An antibody Fv against a bacterial DUF952 domain-containing protein

Target sequence: MLLDIYKILTIEQWEKAQETGQVKVPLDEKDGFIHLSTATQLAATLSFFFEDCETLILLELKQQEFKETLIFEAPSPKDTRNSPFPHLYAPLNIAQVSKVWEIERGAFLLPKEILLKAEHS

Starting Fv, heavy (HC) and light (LC) variable domains: VH: EVQLVQSGAEVKKPGESLKISCKGSGYTFTKFPMGWVRQMPGKGLEWMGYIFPSYDVTRYSEKFKVQVTISADKSISTAYLQWSSLKASDTAMYYCARLETSEFYSLIMDVWGQGTLVTVSS VL: DIVMTQTPLSLSVTPGQPASISCRSSQSFVYPFGVSFLHWYLQKPGQSPQLLIYEVSNRASGVPDRFSGSGSGTDFTLKISRVEAEDVGVYYCMQTFSIPYTFGQGTKVEIK

Computed backbone of the complex, before any changes:
Amino acid sequence: MLLDIYKILTIEQWEKAQETGQVKVPLDEKDGFIHLSTATQLAATLSFFFEDCETLILLELKQQEFKETLIFEAPSPKDTRNSPFPHLYAPLNIAQVSKVWEIERGAFLLPKEILLKAEHS
Amino acid sequence: EVQLVQSGAEVKKPGESLKISCKGSGYTFTKFPMGWVRQMPGKGLEWMGYIFPSYDVTRYSEKFKVQVTISADKSISTAYLQWSSLKASDTAMYYCARLETSEFYSLIMDVWGQGTLVTVSS
Amino acid sequence: DIVMTQTPLSLSVTPGQPASISCRSSQSFVYPFGVSFLHWYLQKPGQSPQLLIYEVSNRASGVPDRFSGSGSGTDFTLKISRVEAEDVGVYYCMQTFSIPYTFGQGTKVEIK
């Protein structure tokens, strides 16, 4: 089953990724896998982890390149979201990014394309 | 035919090190995670963790994280389970299992090794 | 950790009769696809475990259609419509929703 998979970064993290070729986020390094979201999960992810950020970068990923290393699982039973999330057990290369959006805190509006995917998933 | 062949039974003393192996054949080793499962004598199954061999990325059950090391050598299609200092409580059967990702991205253990009996006694 | 509780823990069945095994999880989950990550394994005497049913109701390759699985939420059931001698062993349910992955304690099926 093909899914649209997303990564949320700060502007600084995205700028660093463009310099190095790889997306690196401290939480991912701590946990040992890359935290991703589906379209339906983005609102909760923004609410839980990024409420202090003024502007964020939203990446859409080329899902078919991750089939063997993308697993849906809850990171622990204590996760209040009570849902499996996509976890990537491979490096995330910027070449694997298909679309990029800049989104602002004062209007945490997901792009219409993503909202349509979330409504029909 | 997909096969997982494990190293032979081991009889060890407490404090000794041990590394057991699981060799995969009949498939592309690096395309599938490899899991390890413990079965203590007369008991049920316990998931220990898995490894993605392409990138040497491991995930452990917290219970086992400091007790064992999971590793792989993709050049010889082999996964390993290793102890630096065995305890009598490590006496168990240890299985490797190939993990298949379903179309819904859950993991299933579709092929199992024959098991390696590890006995640790003074 | 998610606890998977099987009942009964032991089952003695006359050949040709049905068997039913219950598996209950300690936690209910929101599944992004409406799919429960609940699987069943069989360990025959002296053998390695083998995959029997995945994602509640899908039979693994080579598994006879006398095996069926059902359930949702926290409650799941494995049924054997007509038990045969080759079906003896220990049956385990397993969840792969949350780390650590956990098995039920097992149900031993015997022929009487």

The site centered on a target strand running from Leu70 to Glu73, together with loops bearing Met1, Phe33, Asn82 to Pro84, and Tyr89 to Pro91. Binder residues are marked HC or LC and numbered sequentially along each chain; unmarked residues belong to the target. All structures were modeled, and every effect on binding was a prediction rather than a measurement.

The first variant carried HC T101I in CDR-H3, where the threonine only grazed Lys67, Glu68, Leu70 and Ile71. Against the starting design, predicted binding was stronger. The isoleucine packed against Glu68 and Ile71, probably because its larger, nonpolar side chain fitted that surface better. Elsewhere, HC Lys31 gained a salt bridge to Glu68 and LC Phe29 met Asn82, while HC Tyr105 lost a hydrogen bond to the Met1 backbone. This variant became the current lead.

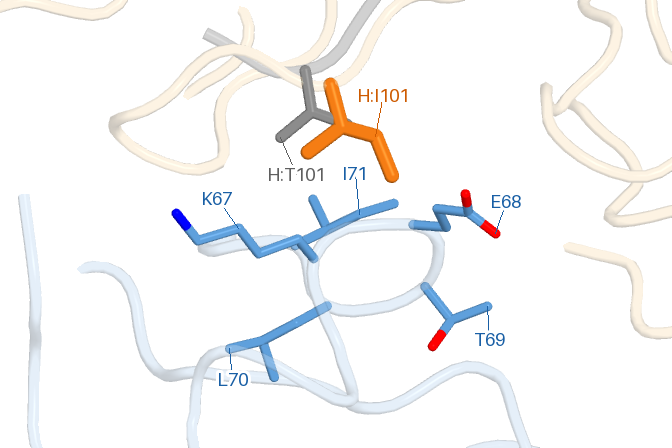
HC T101I, with the old side chain in gray, the new one in orange, and target residues Lys67 to Ile71 in blue. These views use one predicted model apiece and draw its polar contacts as dashes; the discussion ignores those that don't recur across predictions.

LC Y31H replaced a CDR-L1 tyrosine that had no steady contact with the target. In the model, the substitution left the binder no more or less sticky. The histidine found no lasting partner either, and it was not kept.

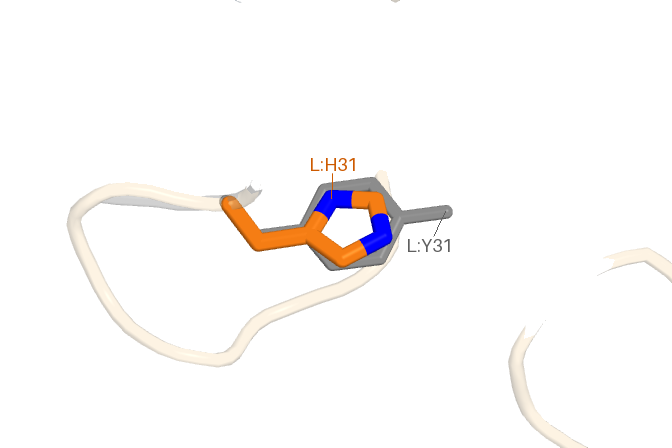
LC Y31H, with no target residue near enough to be drawn.

LC F97M changed a CDR-L3 residue whose backbone was hydrogen-bonded to that of Ala74. Predicted binding held steady, and the lead was unchanged. Methionine preserved the bond, as might be expected of an interaction between main-chain atoms.

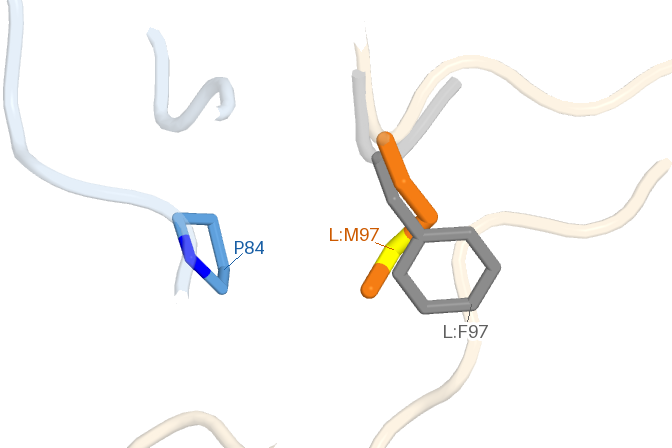
LC F97M beside target Pro84.

LC P100A removed a CDR-L3 proline that brushed Pro77. The variant was expected to be about as potent a binder as the current lead and was set aside. Alanine made no stable contact. HC Tyr50 and HC Arg59 lost their polar links to Glu73, and the arginine traded a hydrogen bond to Tyr89 for one to the Asp31 backbone. HC Tyr105 regained its bond to Met1 and LC Ile99 met Phe33, so gains may have offset losses.

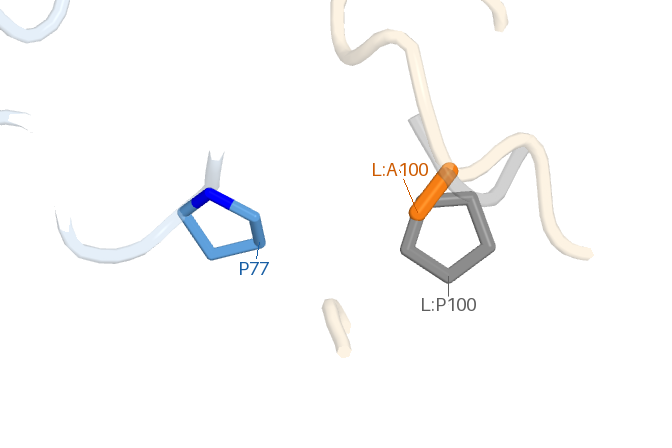
LC P100A beside target Pro77.

LC F97Y added a hydroxyl to the phenylalanine whose backbone paired with Ala74. Against the current lead, computed binding was equivalent. The backbone bond persisted, the hydroxyl gained no partner, and phenylalanine stayed.

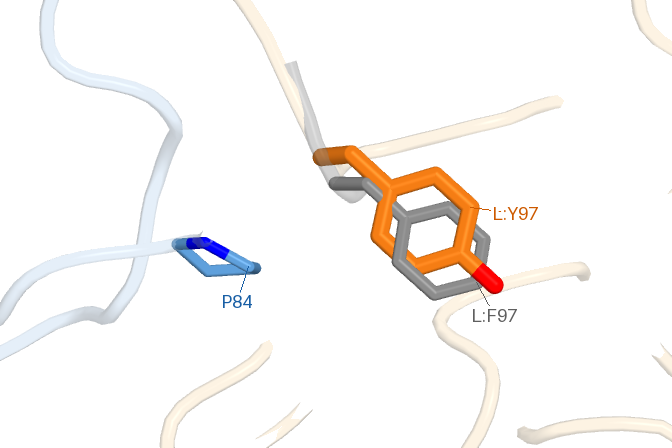
LC F97Y beside target Pro84.

HC E100R reversed the charge of a CDR-H3 glutamate that lacked any consistent target contact. The modeled binder was about as sticky as before, and the lead stood. Arginine also failed to engage the target, which probably explained why so drastic a chemical change mattered so little.

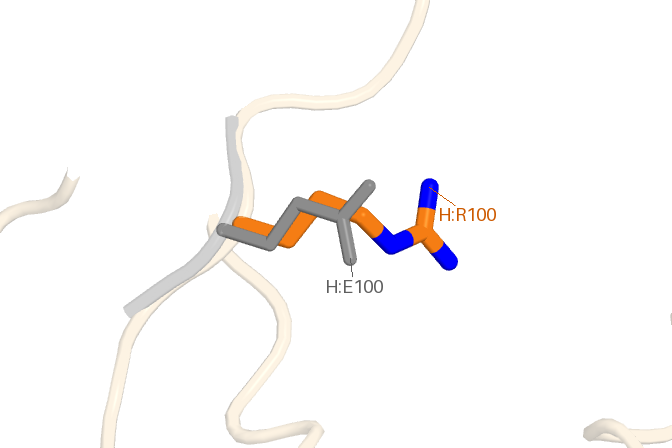
HC E100R, with no target residue within drawing range.

HC Y50K replaced a CDR-H2 tyrosine that hydrogen-bonded to Glu73 and Tyr89 and rested against the latter. Here predicted binding improved. Lysine kept both kinds of contact with Tyr89 and formed a salt bridge with Glu73, suggesting that the carboxylate was better served by a positive charge than by a neutral hydroxyl. HC Tyr105 recovered its bond to Met1 but lost its packing with Gln63, and the salt bridge from HC Lys31 to Glu68 disappeared. The current lead became HC Y50K/T101I.

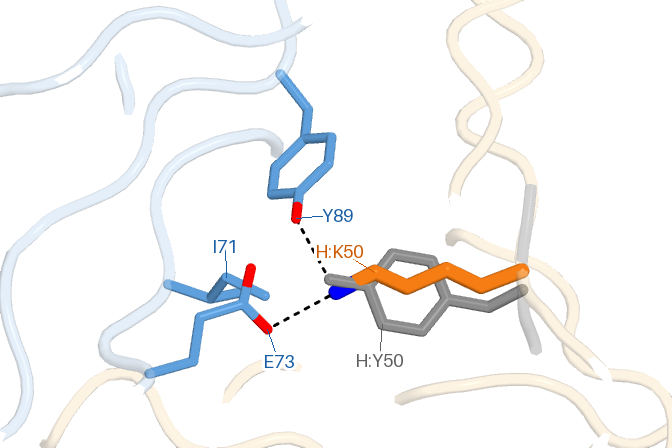
HC Y50K with target Ile71, Glu73 and Tyr89.

HC Y55F removed the hydroxyl from a CDR-H2 ring lying against Thr69, Ala90 and Pro91. The variant was predicted to match the current lead in binding potency and was not adopted. Phenylalanine covered the same residues, so the ring appeared to be sufficient.

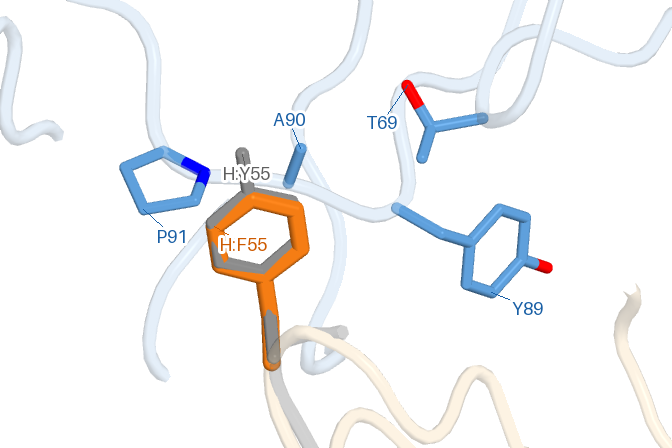
HC Y55F with target Thr69, Tyr89, Ala90 and Pro91.

HC I101R exchanged the isoleucine that lay against Glu68 and Ile71 for arginine. Relative to the current lead, computed binding was far weaker. Arginine still touched Ile71, and it leaned on Lys67 and hydrogen-bonded to its backbone, but it left Glu68. HC Lys50 lost its hydrogen bond to Tyr89 and LC Val30 its backbone bond to Asn82, although HC Phe52 reached Ile71 and LC Val30 reached His120. A long cation was probably ill suited to a partly nonpolar patch beside a lysine. Isoleucine was retained.

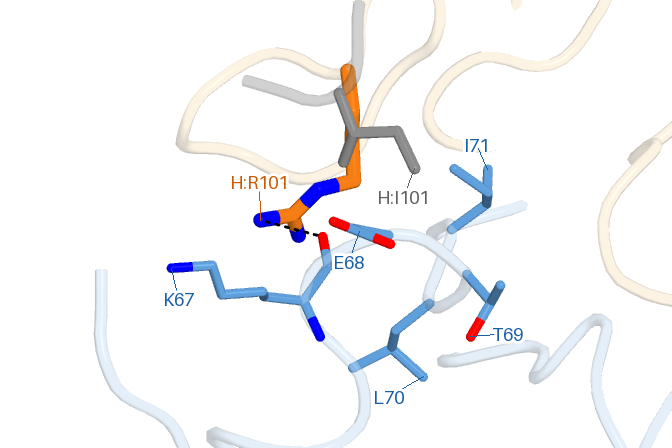
HC I101R with target residues Lys67 to Ile71.

HC I101V shortened the same isoleucine, seated on Glu68 and Ile71, by one carbon. In the model, the binder held the target about as well, and the lead did not change. Valine kept both contacts, while HC Phe52 gained one with Ile71. Because valine resembles threonine in size and shape, nonpolar character seemed to matter more here than length.

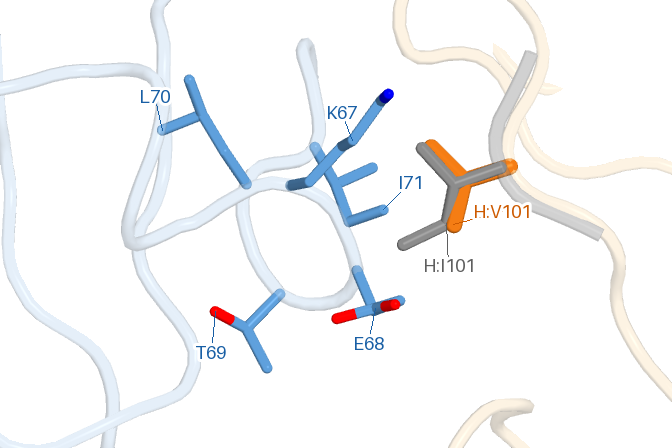
HC I101V with target residues Lys67 to Ile71.

HC F52Y added a hydroxyl to the CDR-H2 phenylalanine that contacted Thr69 and Tyr89. Predicted binding deteriorated sharply, and the variant was dropped. Tyrosine kept Tyr89 but lost Thr69, while HC Lys31 regained its salt bridge to Glu68. The hydroxyl may have been hard to accommodate in a snug site, though the contacts alone did not explain so large an effect.

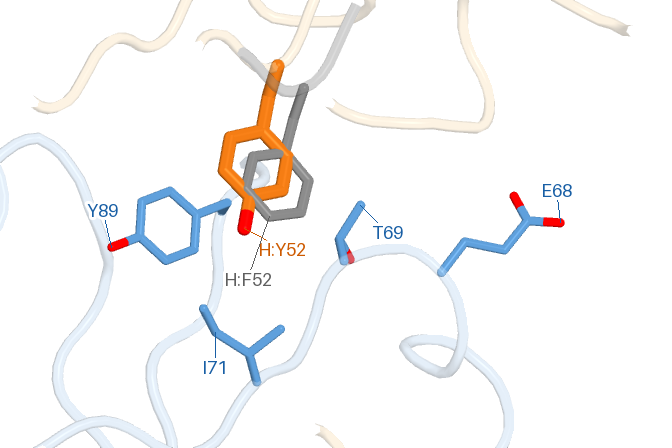
HC F52Y with target Glu68, Thr69, Ile71 and Tyr89.

HC V57I lengthened a CDR-H2 valine that rested on Tyr89. The substitution was expected to make the binder more potent than the current lead. Isoleucine touched Ala90 as well as Tyr89, so the extra carbon probably extended the nonpolar packing. The LC Val30 backbone also gained a hydrogen bond to Ser83, while HC Tyr55 lost contact with Thr69. The current lead became HC Y50K/V57I/T101I.

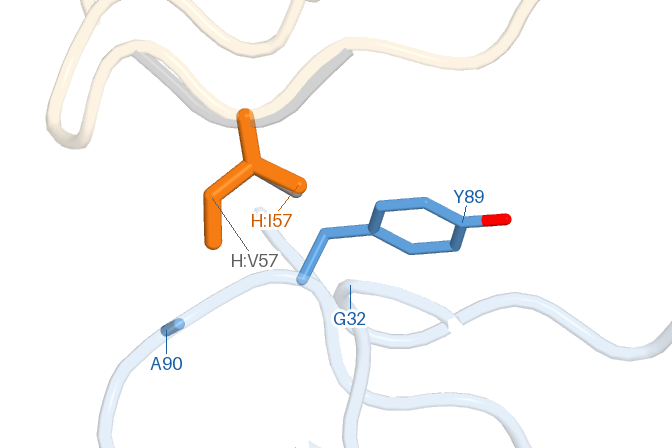
HC V57I with target Gly32, Tyr89 and Ala90.

LC F97M was then made in this lead, where the phenylalanine still paired with Ala74 through its backbone. The two designs were equivalent in predicted binding. Methionine again preserved the bond, and a new hydrogen bond from LC Gln27 to Asn82 brought no evident benefit. The substitution was not carried forward.

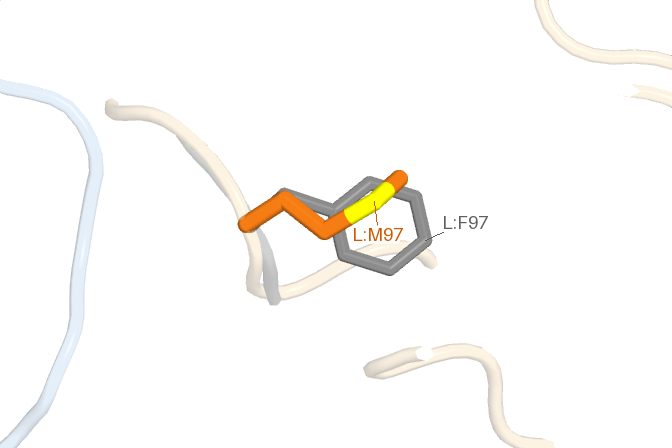
LC F97M, with no target residue close enough to appear.

HC K50E reversed the charge of the lysine that formed a salt bridge with Glu73 and both touched and hydrogen-bonded to Tyr89. The modeled binder became far less sticky, and lysine stayed. Glutamate made no steady contact, most likely because Glu73 repelled it. HC Phe52 also lost Thr69, HC Arg59 lost Phe33 and LC Val30 lost its bond to Ser83, although the salt bridge from HC Lys31 to Glu68 returned.

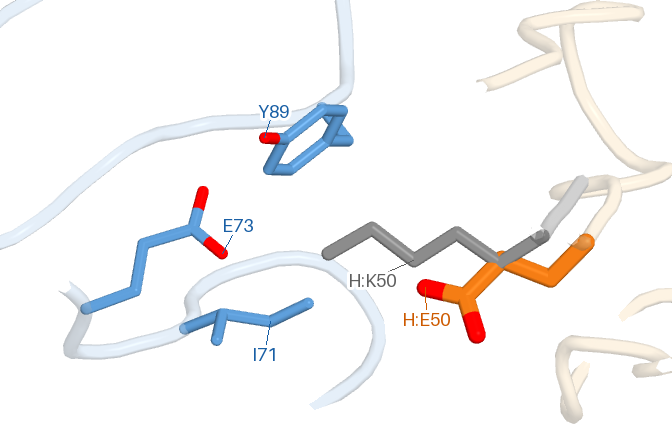
HC K50E with target Ile71, Glu73 and Tyr89.

LC F97I put a branched aliphatic residue in place of the phenylalanine whose backbone bonded to Ala74. Computed binding held steady, and the lead was kept. Isoleucine maintained the bond and settled against Pro84 as LC Tyr31 lost contact with that proline, possibly an even exchange.

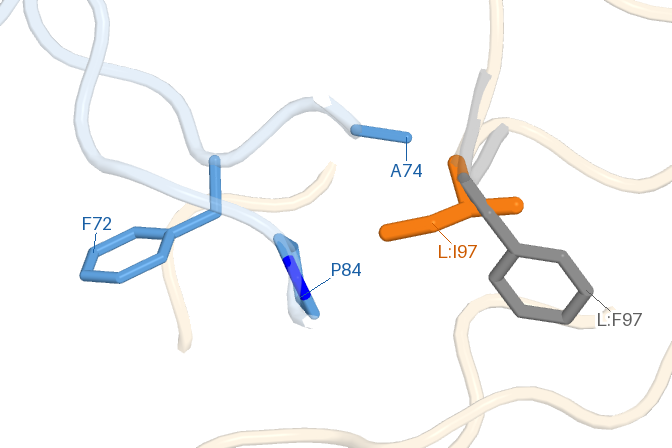
LC F97I with target Phe72, Ala74 and Pro84.

The best design overall was HC Y50K/V57I/T101I. It was predicted to bind far better than the starting Fv, and its interface was modeled with confidence.

Final sequence: VH: EVQLVQSGAEVKKPGESLKISCKGSGYTFTKFPMGWVRQMPGKGLEWMGKIFPSYDITRYSEKFKVQVTISADKSISTAYLQWSSLKASDTAMYYCARLEISEFYSLIMDVWGQGTLVTVSS VL: DIVMTQTPLSLSVTPGQPASISCRSSQSFVYPFGVSFLHWYLQKPGQSPQLLIYEVSNRASGVPDRFSGSGSGTDFTLKISRVEAEDVGVYYCMQTFSIPYTFGQGTKVEIK

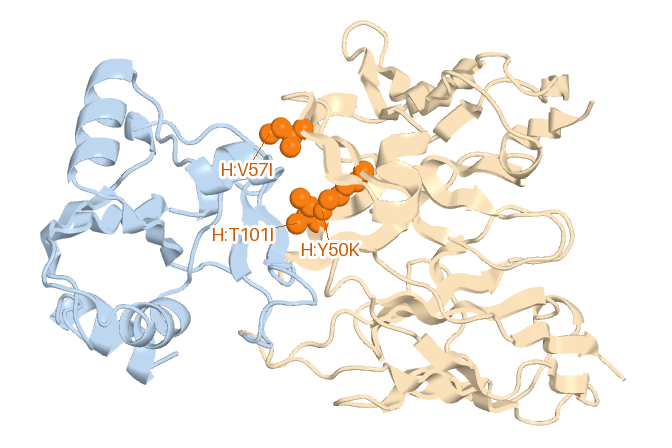
The final complex, with the target in pale blue, the binder in pale orange, and the side chains of HC Y50K/V57I/T101I as orange spheres.

The predictions favored a positive charge facing Glu73, flanked by nonpolar packing. At HC position 50, lysine outranked tyrosine, and glutamate fell far below lysine. HC position 101 suited isoleucine or valine against Glu68 and Ile71, HC position 57 suited isoleucine across Tyr89 and Ala90, and HC position 52 suited phenylalanine. In the final model, HC Tyr105 lay along the target strand and CDR-L1 covered Phe72 and Asn82 to Pro84, though these contacts went largely untested.

There was latitude at LC position 97, which bonded through its backbone, at HC position 55, where either ring served, and at positions with little target contact. The changes to avoid, by these predictions, were an acid at HC position 50, arginine at HC position 101 and a hydroxyl on the ring of HC Phe52.